A tyrosine on a strand, with several glutamates nearby, is the landmark of this acidic site on an integron-associated effector binding protein domain-containing protein from Capnocytophaga. The binder is a 67-residue miniprotein with three helices. All structures and outcomes here are model predictions, and experiments might show something different.

Target sequence, possibly a single domain: MSKHLERLNNIYWSFSKKYYNTVEEFKKDIEEYNLSCENEKEWRLDELVVDEPKIEMQYMAWVDPEHILPNEELMEDDDIFEEEPDDDEYGYQVELAATLLPDNGKSFLGYELLMKVHNQQANKELGDHVFYEGTEIERGENGIAILPIYCGS

Starting binder: MDYLNDPEFRELVLDEMKDFIEFFPKKIERLAKKNPKKFLKLLERIFRHVLRYAKHRYEKKQKQRKQ

Backbone model:
């Protein structure tokens, strides 16, 4: 795990359906969360964490078709919604690939990245896997940075 | 590499495999019976996730021990 990702993997968070409009709003909530947990690691994300002008976020969620956002693609067969739902209440459990862009066009500051990850999932059901457990950088076939989002319960 | 020979890593793989299989029991059974192509795709996806999670958690544990 690179030095740039260390703080991103030290920070604690619980994803929710709250949508954040500004990095400052998100930063306030996640800092309060980590202070309440008495997190003794270096977790503050006031620095560049991903030096890429575009990344692909990969995550799992429960969806119906209307939950798929314009910047997302299903990592599933094209006919998934023609099958029986995986759960009567939550719908289909799928893997999604979302394209995220930094506001400056060049790189992600830590709070910006994690806010965008949070917001990407905010319209979806995550079940009991809401606790953020880190990420990493993998490379896709075209060289794009792929960030799998790890969650636990 | 070194993690493949570590019994702790293999325990994490088994734990994650159990978690993912228990998470999809109805889907696994249905596709195994009715759609072999989709069943194999589901298995590939599960295994990829199992390995990703196991490696991630193993690496975090090793770093915590060095600190």

Each step makes swaps in the binder and is compared with the parent sequence, meaning the best design up to that point.

## Step 1

What follows from K27E + R57P + Q64F? The variant ranks worse, and no reliable pose emerges. In the parent sequence, K27 on helix 2 forms a salt bridge with the target's D86, and R57 on helix 3 forms one with the target's E133. Q64 only grazes the target. Glutamate would face a like charge and proline tends to break helices, so either could be responsible.

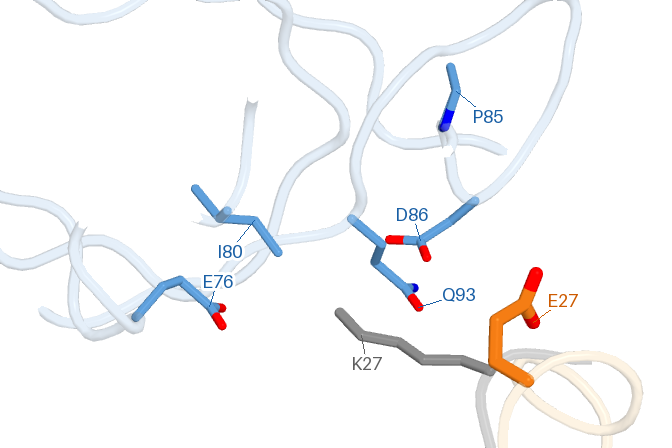
K27E near the target's E76, D86 and Q93, with the variant laid onto the earlier pose, the old side chain gray, the new one orange and target residues blue. Throughout, dashed lines are the polar contacts of just the one model drawn; some don't hold up in repeat predictions, and the text doesn't count them.

## Step 2

How does F20V + R48M fare? It is predicted to be neutral, and the parent sequence stays. F20 on helix 1 only brushes the target's M60, so valine gives up little. R48 on helix 3 loses its salt bridge to the target's E95, but the binder's R45 picks one up, which may compensate.

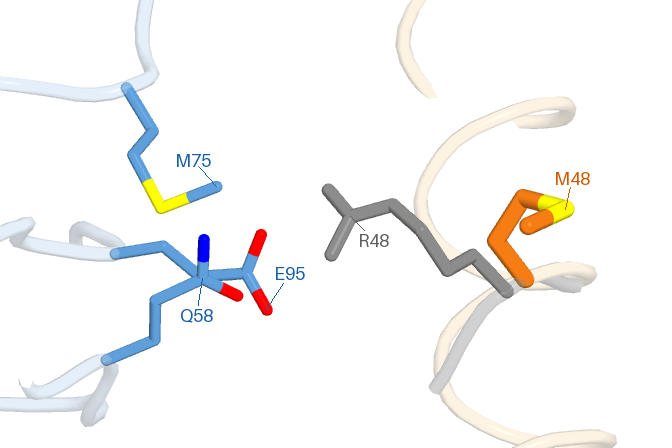
R48M beside the target's Q58, M75 and E95.

## Step 3

What does H49M + Y53K + K55R + H56F do on helix 3? This design is expected to be a stronger binder and becomes the parent sequence. M49 still rests against the target's M60, though histidine's hydrogen bond to E95 goes. K53 keeps tyrosine's contacts with the target's Y150 and C151 backbone while adding a salt bridge to E133. Where K55 had no lasting contact, R55 reaches the target's E136 and E138.

F56 trades a hydrogen bond to the target's E133 backbone for broader packing across N9, G134, T135, E136 and Y150. A nonpolar ring flanked by positive charges plausibly suits this acid-rimmed patch, but no swap can be credited alone.

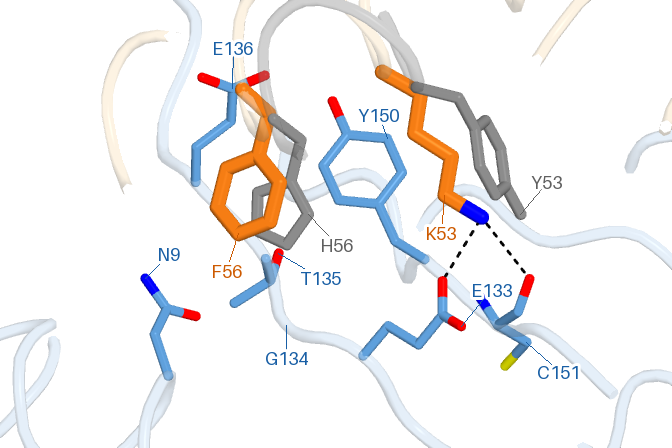
H56F and Y53K with the target's N9, E133, G134, E136 and Y150.

## Step 4

Where does L40F + M49H + K53Y + F56H lead? It is inferior by the score and is dropped. Position 40 on helix 3 stays clear of the target, while the other swaps restore starting residues. Hydrogen bonds to the target's E95 and E133 backbone return, but the binder loses K53's salt bridge and F56's broad packing. Keeping R55 appears insufficient to offset these swaps.

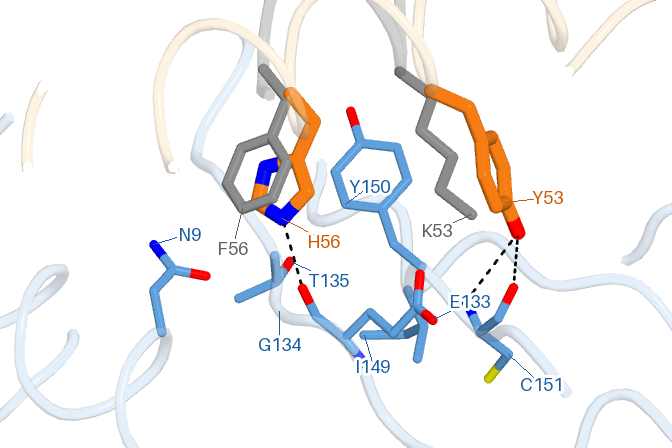
F56H and K53Y with the target's E133, G134, Y150 and C151.

## Step 5

What is the effect of F24L + K26Y? The pair is computed to be unfavorable and is not kept. F24, in the loop after helix 1, lies against the target's M60 and Q93, whereas the smaller leucine scarcely reaches Q93. On helix 2, tyrosine loses K26's faint contact with the target's D86 and D87. The neighboring K27 also loses its bonds to the target's D86 and Q93, suggesting that this whole stretch loosens.

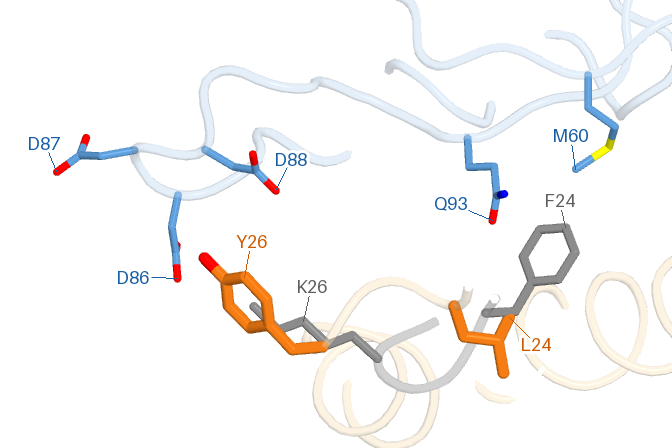
K26Y and F24L near the target's M60, D86, D87 and Q93.

## Step 6

How does K27V + K41E + M49Q + F56D compare? A weaker binder is expected, so the parent sequence stands. The binder's K27 and K41 give up salt bridges to the target's D86 and D77, and D56 retains none of phenylalanine's packing. In a different pose, V27 meets the target's M60 and V94, while Q49 moves to E133 and Y150. Removing lysines and adding acids probably suits this negative surface poorly.

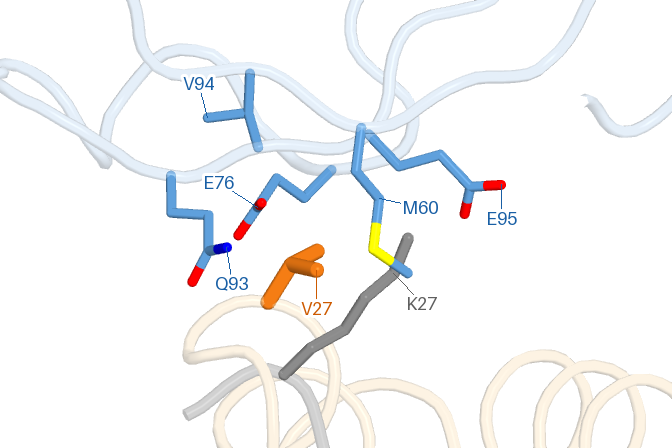
K27V near the target's M60, Q93 and V94, with the old binder laid onto the new pose.

## Step 7

What comes of K26Y + R52A + K63A? The combination is predicted to be deleterious and is set aside. R52 on helix 3 hydrogen-bonds to the target's Q58, pairs with E95 and E138, and lies against P148 and Y150. Alanine leaves only a trace of the Y150 contact, probably the main cost. Further along, A63 loses a salt bridge to the target's E6, while position 26 remains marginal.

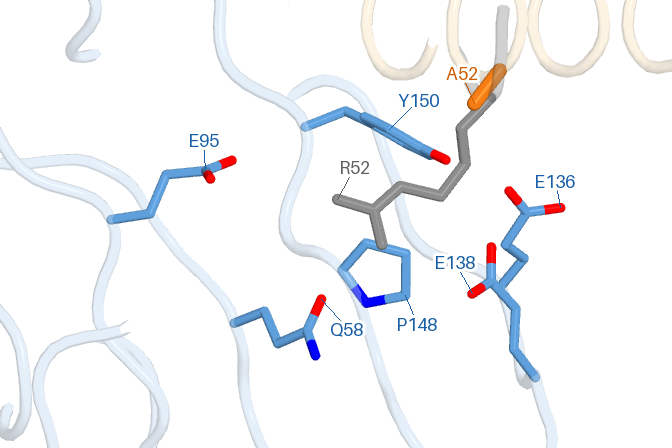
R52A among the target's Q58, E95, E138, P148 and Y150.

## Step 8

What happens with R45M + R48Q + Q67H? The design ranks worse and is not carried forward. The two helix 3 arginines lose their salt bridges to the target's E76 and E95, and the binder's tail loses a hydrogen bond to the target's E6. Since removing R48 is tolerated in step 2, losing R45 as well may be what matters, as it can no longer stand in.

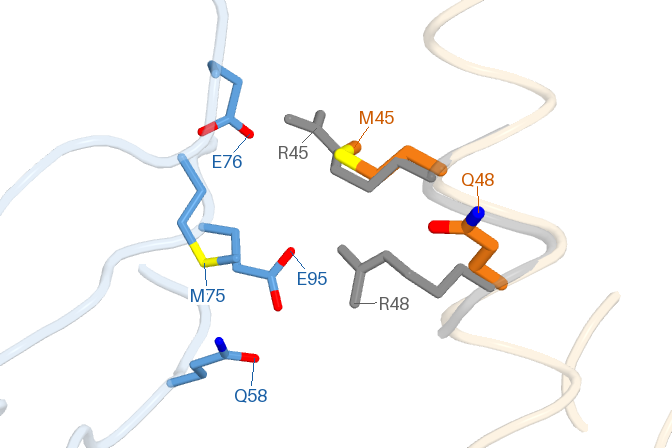
R45M and R48Q beside the target's E76 and E95.

## Step 9

How is F23W + I28L + R55K + F56H judged? It is computed to be unfavorable, leaving the parent sequence in place. W23 on helix 1 keeps phenylalanine's contacts with the target's Q93 and H129 and adds M60, while position 28 on helix 2 makes none. However, K55 fails to hold the target's E136 and E138, and H56 covers less surface than F56. These helix 3 losses likely outweigh anything tryptophan offers.

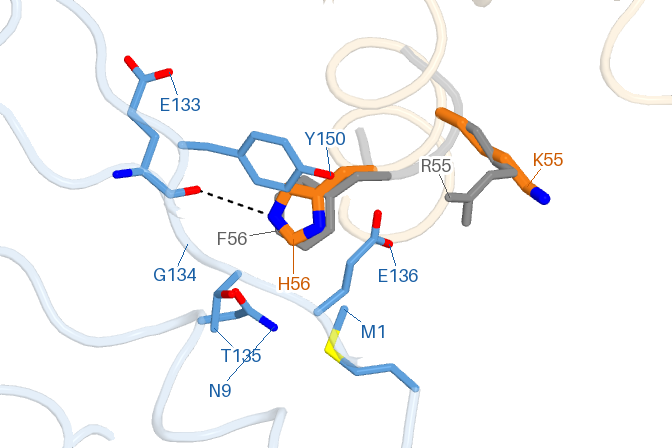
F56H and R55K with the target's E133, G134, E136 and Y150.

## Step 10

What does F24Y + K26R + F56Y bring? It ranks about the same and is not adopted. Y24 preserves packing on the target's M60 and Q93, and R26 gains a salt bridge to D87. Y56 covers much the same patch as phenylalanine and hydrogen-bonds to the target's E133 backbone. Either large ring seems acceptable at 56, and the extra bonds bring no evident net gain.

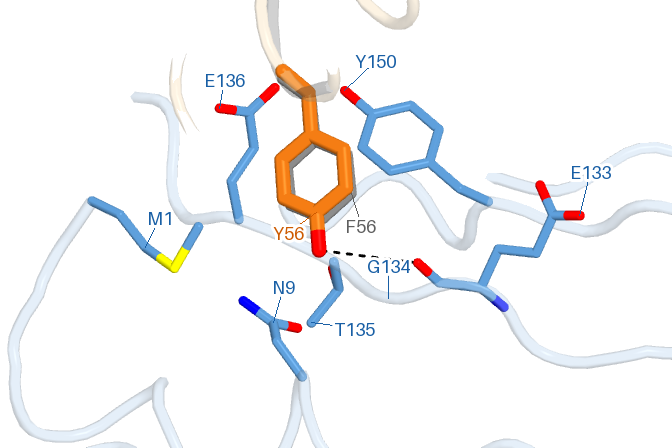
F56Y against the target's M1, N9, E133, G134 and Y150.

## Step 11

How does F23V + K63R turn out? The predicted effect is neutral, and the parent sequence is retained. Valine hardly reaches the target's Q93 and H129, on which F23 rests. R63 exchanges a salt bridge with the target's E6 for contact with the target's M1. Neither original contact appears essential in this setting.

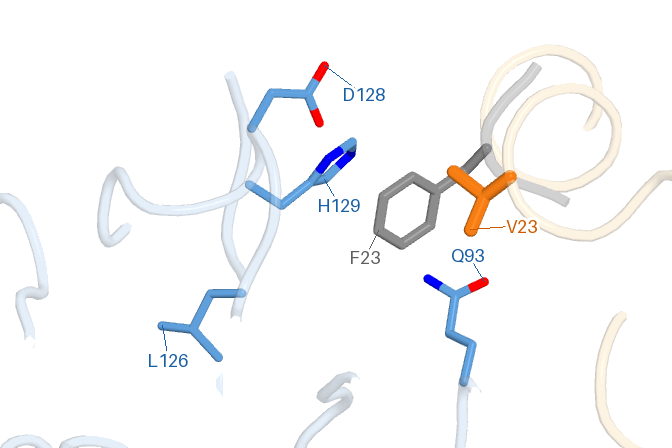
F23V near the target's Q93 and H129.

## Step 12

What results from F23L + R48E + R52Y? The variant ranks far worse and is discarded. No dependable pose is found, so the new contacts are unknown. The swaps remove both arginines that pair with the target's E95 and put an acid in place of one, which could cause repulsion. Shrinking F23 is a less likely cause, given step 11.

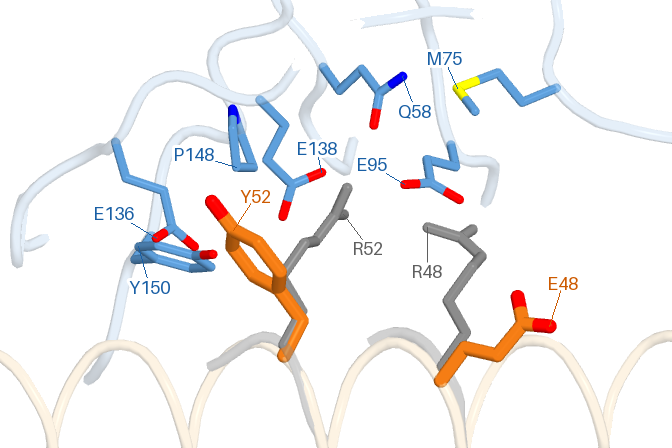
R52Y and R48E near the target's Q58, E95, E138 and Y150, with the variant laid onto the earlier pose.

## Step 13

Where does E22Q + F24Q stand? It is superior by the score and becomes the parent sequence. Q24 gives up phenylalanine's contact with the target's M60 but stays against Q93 and now hydrogen-bonds to it, one amide meeting another. Position 22 on helix 1 has no lasting contact before or after, although removing its negative charge may help near an acidic target. The two contributions cannot be separated.

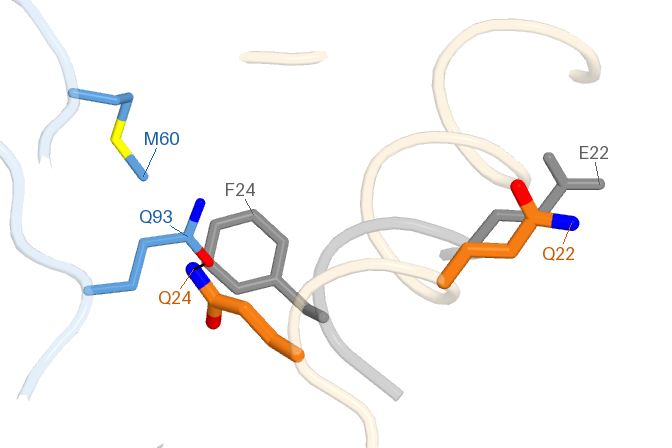
F24Q and E22Q with the target's M60 and Q93.

## Step 14

What changes with F23Y + L31G + K63S? The swaps are predicted to be beneficial, and all are carried forward. F23 lies against the target's D128 and H129, whereas Y23 nestles among M60, W62, L126 and H129 and hydrogen-bonds to the L126 backbone. A ring with a polar tip seems well matched to this partly nonpolar patch.

G31 on helix 2 gives up only a glancing contact with the target's E83, and S63 drops the salt bridge to E6. Meanwhile, the binder's K26 takes over the target's D86 from K27, which bonds to Q93. Tyrosine may therefore be only part of the explanation.

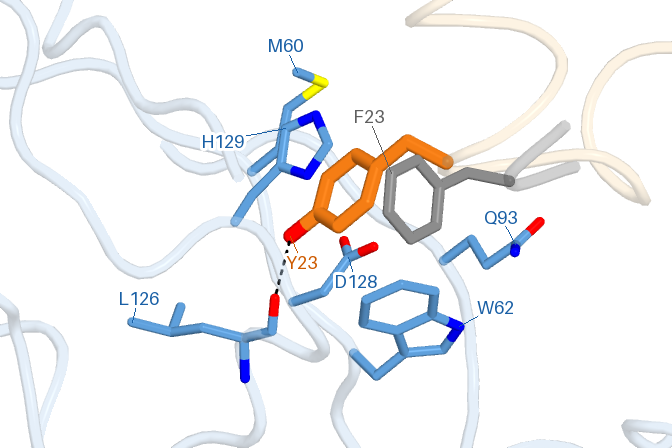
F23Y among the target's M60, W62, L126 and H129.

## Step 15

What about M1Q + Q64E + K66N, at the binder's ends? The score shows essentially no change, so the parent sequence stays. Positions 1 and 66 have no lasting target contact in either form. E64 turns a faint contact with the target's K41 into a salt bridge, but an exposed charge pair at the edge may be worth little.

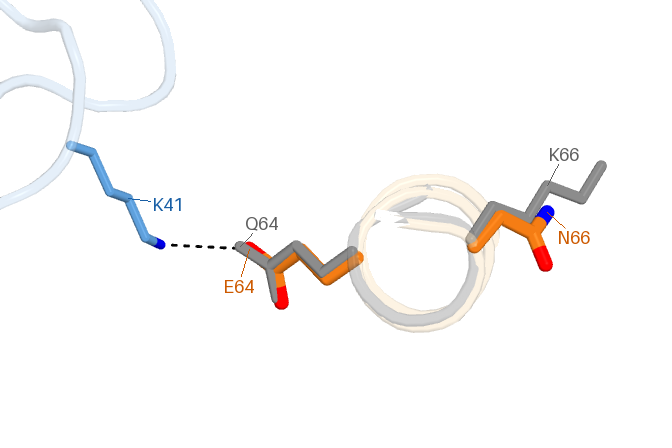
Q64E and K66N with the target's K41.

## Step 16

How does G31L + Q64E rank? It ranks worse and is not kept. E64 again pairs with the target's K41, and L31 just grazes E83. Elsewhere, the binder's Y23 loses the target's M60 and L126, and K26 loses its salt bridge to D86. Because Q64E is tolerated in step 15, leucine is the likelier cause, perhaps by altering how the first two helices sit.

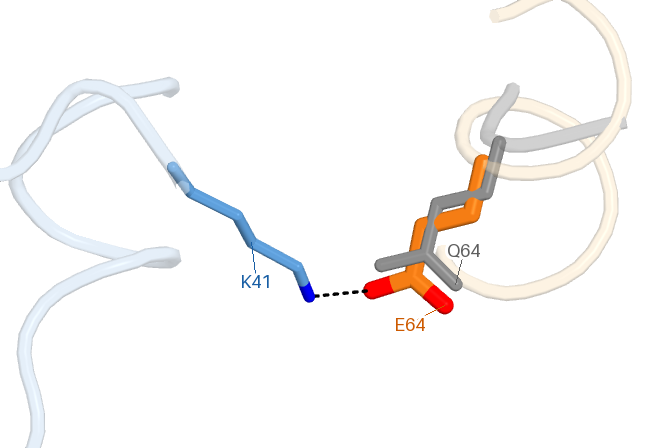
Q64E beside the target's K41.

## Step 17

What is the outcome of K34Q + Q64E? This design is expected to be a weaker binder, and the parent sequence holds. K34, in the loop before helix 3, forms salt bridges with the target's D77 and D79, while neutral glutamine only brushes D77 and E83. E64 still reaches the target's K41, so the missing positive charge beside the acidic loop is the more plausible cost.

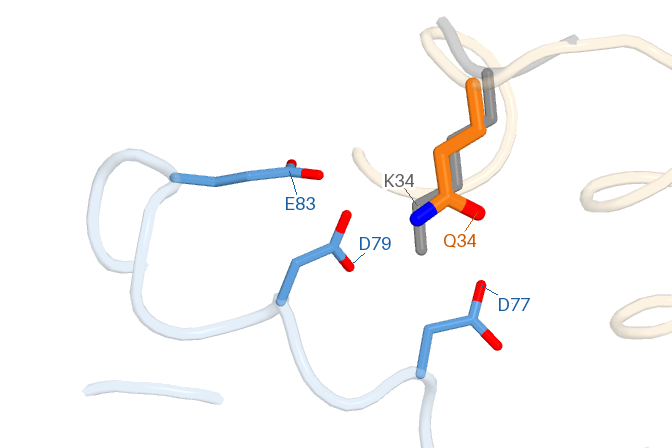
K34Q near the target's D77, D79 and E83.

## Step 18

What does R30S + R52F + K53R yield? It is far inferior by the score and is rejected. Serine on helix 2 loses R30's salt bridges to the target's D86 and E89. In a changed pose, F52 lies against the target's E133 and Y150, abandoning arginine's bonds to Q58, E95 and E138. R53 keeps the target's E133 but loses Y150 and C151. Removing charged anchors from both helices probably unseats the binder.

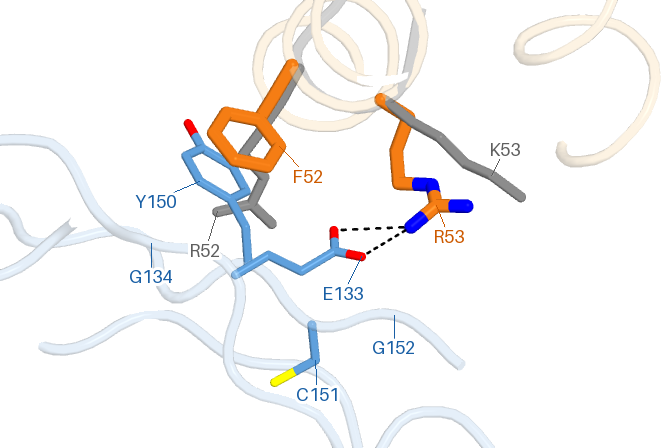
R52F and K53R near the target's E133, Y150 and C151, with the old binder laid onto the new pose.

## Step 19

How does D19S + Y23Q + R30Y + K53H perform? It is computed to be strongly unfavorable and is dropped. On helix 1, S19 loses the hydrogen bond to the target's H129, and Q23 keeps only W62 of tyrosine's partners. Y30 and H53 hydrogen-bond to the target's E83 and E133, but the salt bridges from both positions disappear and the pose shifts. Hydrogen bonds seem a poor substitute for charge here, though the helix 1 losses may count too.

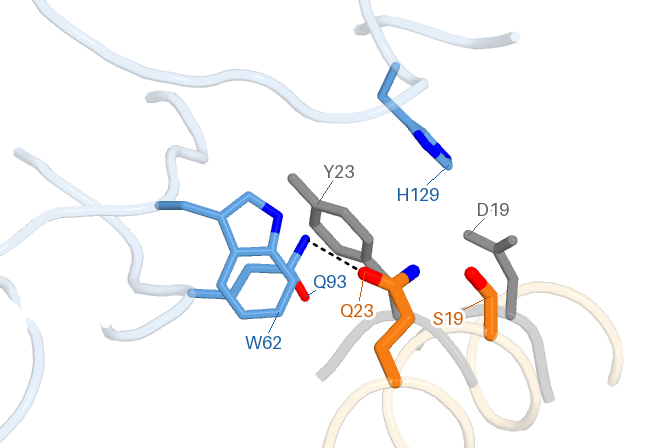
Y23Q and D19S near the target's W62, Q93 and H129, with the old binder laid onto the new pose.

## What the predictions favor

The best design comes from step 14 and carries E22Q + F23Y + F24Q + L31G + H49M + Y53K + K55R + H56F + K63S. It ranks far better than the start, and its interface is predicted with confidence.

Final binder: MDYLNDPEFRELVLDEMKDFIQYQPKKIERGAKKNPKKFLKLLERIFRMVLRKARFRYEKKQSQRKQ

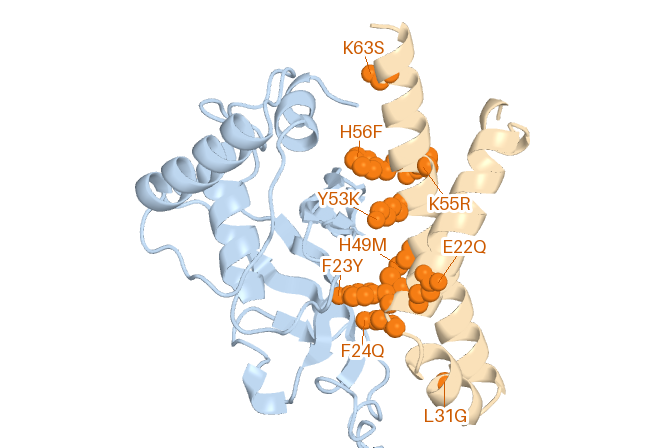
The whole final complex, with the target pale blue, the binder pale orange and side chains that differ from the start as orange spheres.

The predictions favor a positively charged binder face with well-placed aromatic rings. On helix 3, they favor arginine at 52 for the target's Q58, E95 and E138, supported by R45 toward E76 and E95, K53 toward E133, and R55 toward E138. Position 56 suits phenylalanine or tyrosine over the target's G134 and Y150.

The binder's K26, K27, R30, K33, K34 and K38 line the acidic loop running from the target's E76 to E89. Nearby, the favored combination has tyrosine at 23 against the target's M60, W62, L126 and H129, glutamine at 24 against Q93, and glycine at 31. The binder's ends and R48 appear more forgiving.

The predictions disfavor designs that replace R52, strip positive charge from 30 or 34, place acids at 27, 41, 48 or 56, or put proline in helix 3. Because every swap is tried alongside others, these preferences remain inferences from combinations.